# Changing a minibinder against the ATP23 protease

The target was mitochondrial inner membrane protease ATP23 from Ascomycota.

Target sequence: MSTPQTPSAPIRGPEFWRRTFCYVTGLGLSPEDRAAYEADNELRKEQDECRRCEKNRDYLLRYSPIVRFMLKSVQRVGGDLSAENIKCLPCDGALRTGGFSPQYGIMLCQNRLDRGRMEDTLAHEMVHAYDHLRFNVNWDDLKHHACSEIRASSLSGECRWTREAFTRGVWDFTQQHQACVRRRATISVSLHPKCKDDAEAAKIVDMVFDSCFADTRPFSDIYR

Starting binder: MEDYTVTYHLPGFDLERHLKARNDEVIIRKAKFFLKPLGALSVDVLYETDKEVRFYRFTPKDV

Modelled complex:
Amino acid sequence: MSTPQTPSAPIRGPEFWRRTFCYVTGLGLSPEDRAAYEADNELRKEQDECRRCEKNRDYLLRYSPIVRFMLKSVQRVGGDLSAENIKCLPCDGALRTGGFSPQYGIMLCQNRLDRGRMEDTLAHEMVHAYDHLRFNVNWDDLKHHACSEIRASSLSGECRWTREAFTRGVWDFTQQHQACVRRRATISVSLHPKCKDDAEAAKIVDMVFDSCFADTRPFSDIYR
Amino acid sequence: MEDYTVTYHLPGFDLERHLKARNDEVIIRKAKFFLKPLGALSVDVLYETDKEVRFYRFTPKDV
Repeated sequence: MSTPQTPSAPIRGPEFWRRTFCYVTGLGLSPEDRAAYEADNELRKEQDECRRCEKNRDYLLRYSPIVRFMLKSVQRVGGDLSAENIKCLPCDGALRTGGFSPQYGIMLCQNRLDRGRMEDTLAHEMVHAYDHLRFNVNWDDLKHHACSEIRASSLSGECRWTREAFTRGVWDFTQQHQACVRRRATISVSLHPKCKDDAEAAKIVDMVFDSCFADTRPFSDIYR
Repeated sequence: MEDYTVTYHLPGFDLERHLKARNDEVIIRKAKFFLKPLGALSVDVLYETDKEVRFYRFTPKDV
């Protein structure tokens, strides 16, 4: 196979604008030059997204009431969440905005989150951290997984009335919240390696929904 | 455009990405960038075809 090639340097200043003009107009760029320009631009985009994600994370850890409440709640059950274990990365695949790993911490999808969506995602993943520490969740058990997803979707703000109404156009207030929680939990369970299909995911979610939805720890019932 | 496997060795698990890049130097630069943001112990960059294998490993010291 070919020898390694020296990567092109990031394009800035006059050369950046010349290449951008050529790229936009289609003039003067060979296929190879266009590929190099696009690769450099993609690298720069990912770096900028990471830095922006870290800035927004730090803001939320410092100033978001729900995020600060969850930090304290996780601390009370023996956890320690901070910028050291809440990390930004580019995410592949549809519909995923973050994740939680007991061994690593929280992952935030830098390419899919503005600050408001990051707040919801962060609170969601913090509920998973809380559940892991408080209830010793077995993440390979579909019922345990479903229960934590029901709780995280319900408690995080992802399914609050105003967000659901504006993003999905659903205006039945009582049904909006629970329907959103069921939908999100079913999707998450359906992606689990041990889940056979969407029907099994829905069945598992229905089995545990009432008990898990009613469990608002660490929040009080007033919060909803 | 070449296909690479980029594996970050994190505390407790590995994060594997399948990425396209023009050449080794471009993918190496991208791989090194995420070492510190992810808190990774190291990163592997693998280029593998039926005829050729190229492998690189970097640690935070290399950034």

All structures and outcomes here were computed, and none was tested experimentally.

## Round 1: Glu25Arg + Lys36Gln

With Glu25Arg + Lys36Gln, the predicted interaction was undermined. In the binder's helix, Glu25 had only grazed target Gln5 and Pro7, and Lys36 had no lasting partner. The variant could not be placed reliably, which such marginal contacts did not explain.

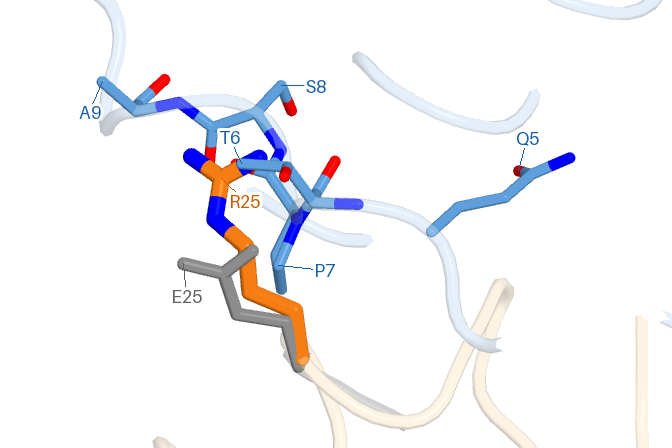
Glu25Arg overlaid on the earlier pose, with the old side chain gray, the new one orange and target Gln5 through Ala9 blue. Each close-up shows one of several predicted models, with close polar atoms joined by dashes; the description keeps to bonds found in a majority of the models.

## Round 2: Phe13Asp + Glu52Gln

In silico, the affinity of Phe13Asp + Glu52Gln declined relative to the template, still the starting design. Phe13, on the binder's second strand, had rested against target Tyr104 and Met107, while loop residue Glu52 lay outside the interface. No dependable pose emerged, plausibly because a charged carboxylate suited that hydrophobic patch poorly.

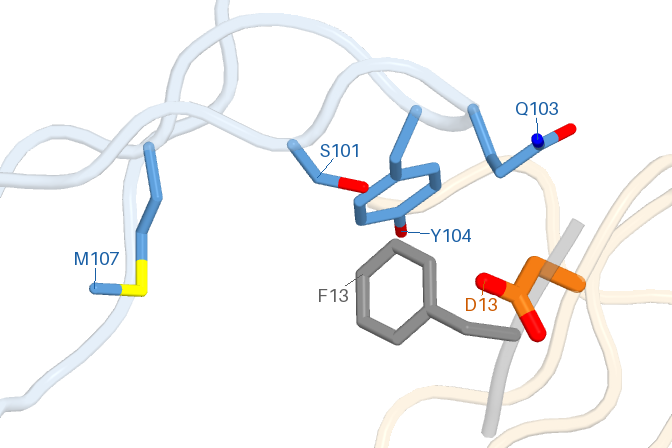
Phe13Asp beside target Ser101, Gln103, Tyr104 and Met107.

## Round 3: Pro37Arg + Val53Thr

Pro37Arg + Val53Thr improved predicted binding greatly and became the template. In the binder's helix, Pro37 had touched target Cys50. Arginine kept that contact and formed a salt bridge with target Glu54, despite the like charge of target Arg51 nearby. Removing proline may also have steadied the helix. Binder position 53 made no persistent contact either way, but the replacements came together and the pose shifted, so the credit remained uncertain.

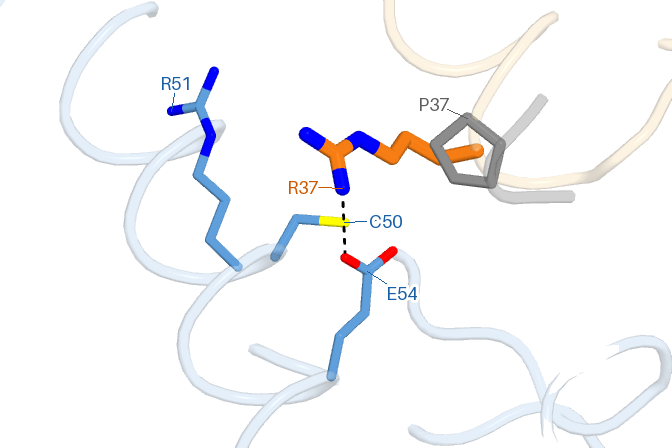
Pro37Arg beside target Cys50, Arg51 and Glu54.

## Round 4: Arg37Lys + Thr53Val

The Arg37Lys + Thr53Val variant was expected to bind less tightly than the template. Lysine retained the Cys50 contact and Glu54 salt bridge on the target, and binder position 53 stayed uninvolved. A salt bridge alone was apparently insufficient: arginine's broader guanidinium group, the threonine, or both may have mattered.

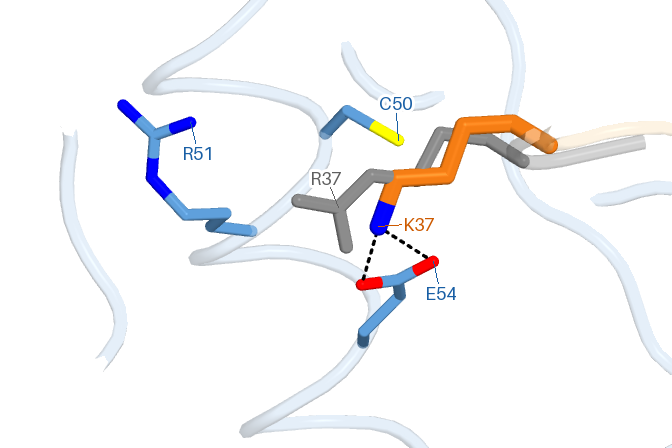
Arg37Lys beside target Cys50, Arg51 and Glu54.

## Round 5: Phe33Tyr + Phe58Leu

Against the template, Phe33Tyr + Phe58Leu lost on predicted affinity. Tyrosine lay against target Gln47 and Cys50 just as the helical Phe33 had, and binder position 58, on the fourth strand, had no regular partner before or after. The contacts left the loss unexplained.

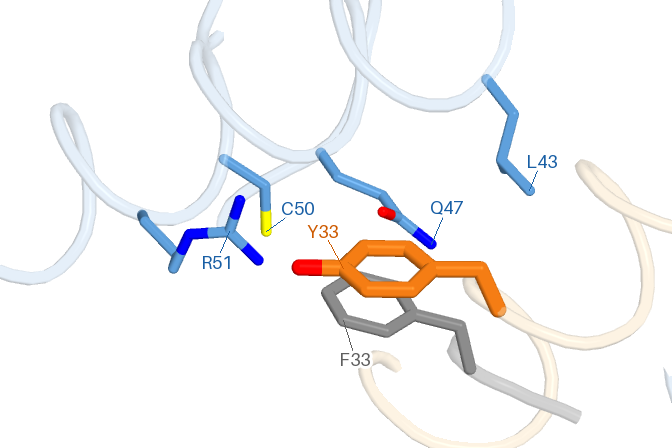
Phe33Tyr beside target Leu43, Gln47, Cys50 and Arg51.

## Round 6: Arg37Asn + Tyr56Asn

Bearing Arg37Asn + Tyr56Asn, the binder was predicted to bind far less strongly. The short, neutral Asn37 hydrogen-bonded to target Glu54 and made a backbone hydrogen bond with target Lys87, but gave up the salt bridge and Cys50 packing. Binder position 56 stayed clear of the target, though removing an aromatic strand residue could have weakened the fold.

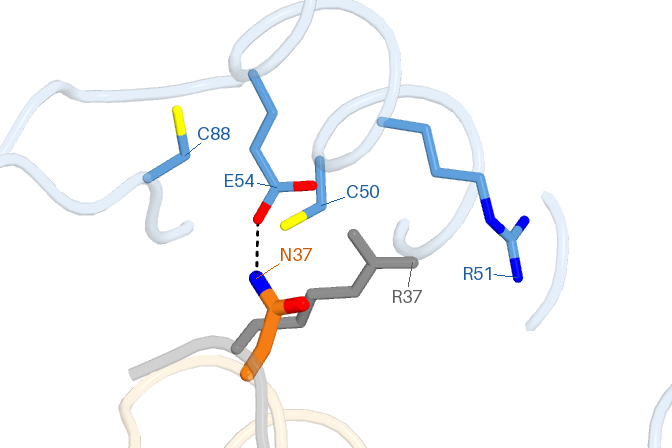
Arg37Asn beside target Cys50, Arg51, Glu54 and Cys88.

## Round 7: Ile28Leu + Leu38Val

Ile28Leu + Leu38Val severely undermined the modelled interaction. Binder position 28 remained outside the interface. Val38 kept leucine's backbone hydrogen bond to target Tyr104 and added packing with target Leu89, while binder Arg37 left target Cys50. Valine's branching near the backbone suits helices poorly and might have disturbed this one.

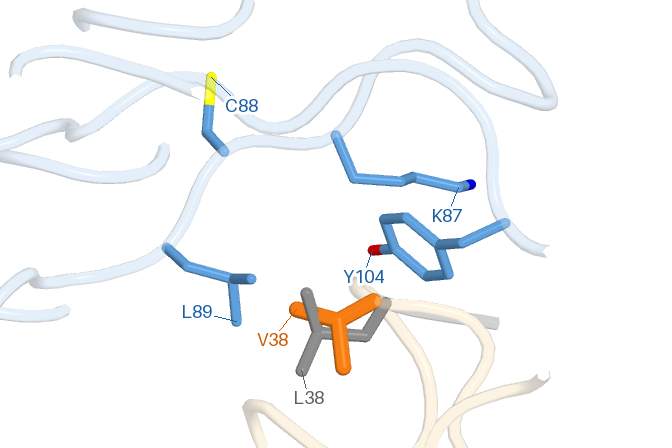
Leu38Val beside target Lys87, Cys88, Leu89 and Tyr104.

## Round 8: Leu10Lys + Phe13Met

The computed affinity of Leu10Lys + Phe13Met fell below the template's. On the binder's first strand, Leu10 had leaned on target Tyr104, which lysine no longer did. Met13 touched target Gln103 and Tyr104 but lost phenylalanine's contacts with Ser101 and Met107. Binder Leu38 also lost its backbone hydrogen bond, suggesting a general loosening around target Tyr104.

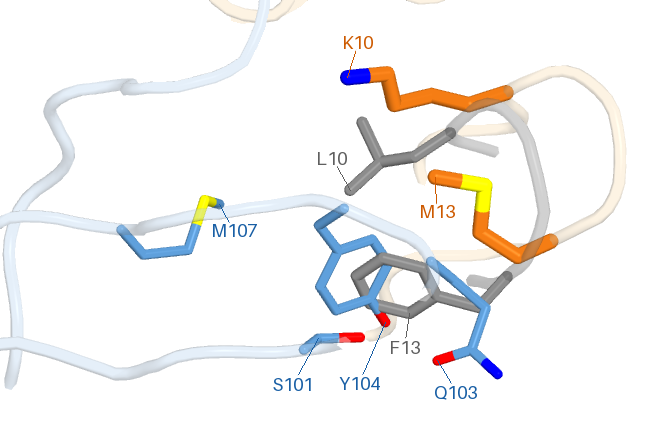
Phe13Met and Leu10Lys beside target Ser101, Gln103, Tyr104 and Met107.

## Round 9: Phe33Tyr + Phe34Tyr

Phe33Tyr + Phe34Tyr left predicted binding about the same, and the template stayed. Binder Tyr33 kept its packing and hydrogen-bonded to the backbone of target Gln47. Its neighbor Tyr34 gained hydrogen bonds to target Glu46 and Gln110 and still touched Leu89 and Pro90, but left Cys50. The new bonds may only have offset lost packing and the cost of taking hydroxyl groups out of water.

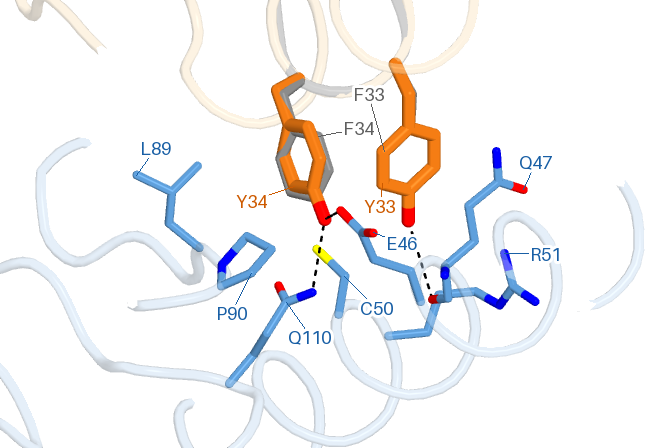
Phe34Tyr and Phe33Tyr beside target Glu46, Gln47, Cys50, Arg51, Leu89, Pro90 and Gln110.

## Round 10: Phe13Met + Phe33Arg

The Phe13Met + Phe33Arg variant was expected to bind far less tightly than the template. Arg33 abandoned the ring's contacts with target Gln47 and Cys50, and the pose moved. Met13 kept phenylalanine's partners and added target Gly99 and Phe100, so the missing ring at binder position 33 seemed the likelier cause, although it was not isolated.

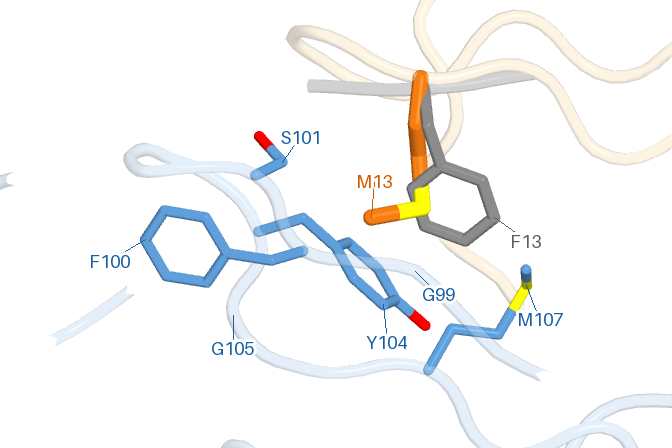
Phe13Met, with the old binder overlaid on the new pose, near target Ser101, Tyr104 and Met107.

## Round 11: Phe13Ile + Arg22Lys + Leu38Gln

Phe13Ile + Arg22Lys + Leu38Gln lost heavily to the template on predicted affinity, with no trustworthy pose. The replacements removed the ring beside target Tyr104 and Met107, shortened a loop residue touching target Ala35, and made binder position 38 polar. Any of them could have contributed.

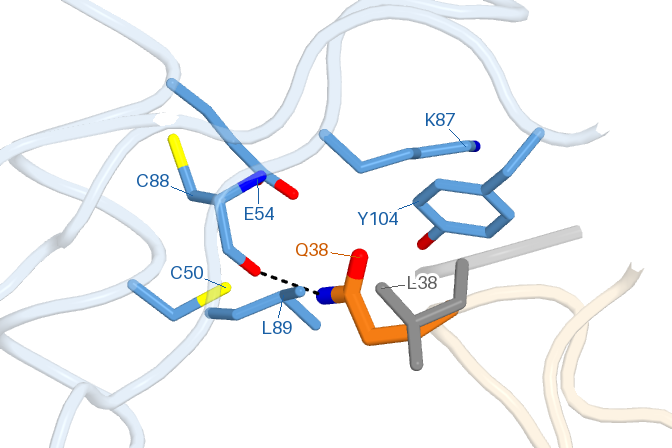
Leu38Gln near target Cys50, Glu54, Leu89 and Tyr104.

## Round 12: Arg17Ile + Arg57His

Bearing Arg17Ile + Arg57His, the binder was predicted to bind more strongly and became the template. On its second strand, Arg17 had hydrogen-bonded to the backbone of target Pro90, whereas isoleucine nestled against target Leu89, Cys91 and Asp92. Binder His18 gained a backbone hydrogen bond to that aspartate, and binder Leu19 met target Pro90. A snugger strand may have helped, though His57, without target contacts, could have acted indirectly.

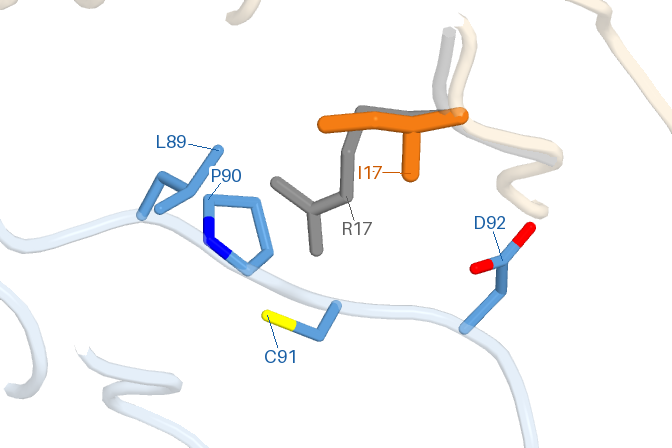
Arg17Ile, with the old binder overlaid on the new pose, beside target Leu89, Pro90, Cys91 and Asp92.

## Round 13: Leu15Ile + Arg22Leu

With Leu15Ile + Arg22Leu, the modelled interaction was weakened. On the second strand, Ile15 preserved leucine's contacts with target Leu89 and Met107. Leu22 still touched target Glu38 and Ala39 but could not form arginine's salt bridges to Glu38 and Glu42, a plausible cost on this acidic helix.

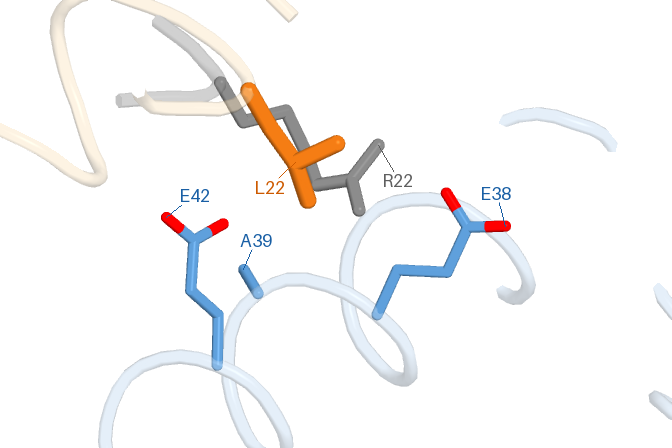
Arg22Leu beside target Glu38, Ala39 and Glu42.

## Round 14: Glu2Leu + Ile17Arg + Lys30His

In silico, Glu2Leu + Ile17Arg + Lys30His improved on the template's affinity and replaced it. In a shifted pose, the restored Arg17 formed salt bridges with target Glu46 and Asp92. In the binder's helix, His30 traded lysine's salt bridges to target Glu42 and Glu46 for packing against Leu43 and hydrogen bonds to Glu46 and Gln47. Binder Leu2 found no stable partner, but adjacent Met1 settled onto target Ala35, Ala36 and Ala39. The gain could not be assigned to one replacement.

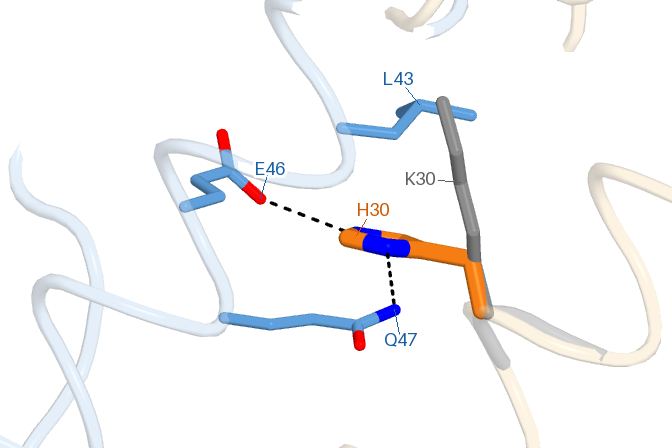
Lys30His, with the old binder overlaid on the new pose, beside target Leu43, Glu46 and Gln47.

## Round 15: Gly12His + Arg17Tyr

Gly12His + Arg17Tyr left predicted binding roughly unchanged, so the template was kept. In a binder loop, His12 pressed against target Gln103, which glycine had merely brushed. Tyr17 lost both salt bridges but stayed against target Pro90 and hydrogen-bonded to its backbone. Gains and losses may have cancelled.

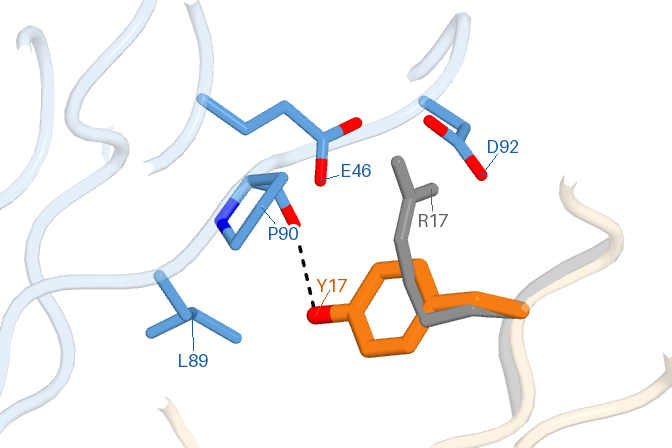
Arg17Tyr beside target Glu46, Leu89, Pro90 and Asp92.

## The resulting design

The best design came from round 14 and carried Glu2Leu + Lys30His + Pro37Arg + Val53Thr + Arg57His. Its interface was modelled with confidence, and its predicted binding was far better than the starting design's.

Final binder: MLDYTVTYHLPGFDLERHLKARNDEVIIRHAKFFLKRLGALSVDVLYETDKETRFYHFTPKDV

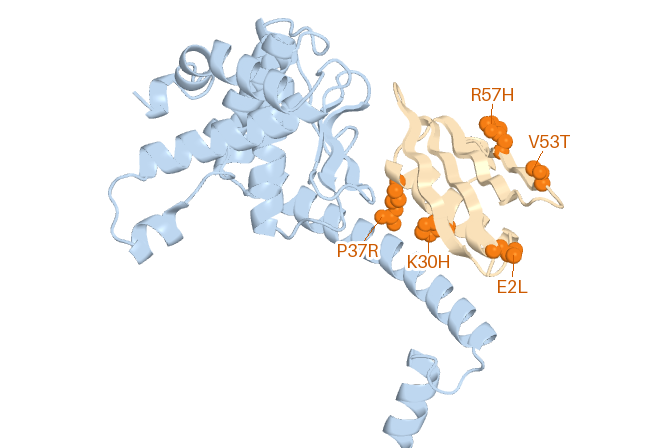
The final complex, with the target pale blue, the binder pale orange and side chains differing from the start as orange spheres.

## What the target wanted

The predictions favored hydrophobic side chains around target Tyr104, Met107 and Leu89, supplied by binder Leu10, Phe13, Leu15 and Leu38. Against the target's Cys50 helix, they favored aromatic rings at binder positions 33 and 34, with Arg37 reaching target Glu54. Binder His30 beside target Glu46 and Gln47, and Arg22 near the helix's acidic residues, completed the best combination. Binder position 17 was more permissive, accommodating arginine, isoleucine or tyrosine near target Pro90.

The predictions disfavored variants that replaced binder Phe13, Leu38 or Arg37, put a charge at positions 10 or 33, or removed the charge at 22. Because replacements always came in combination, these preferences remained inferences.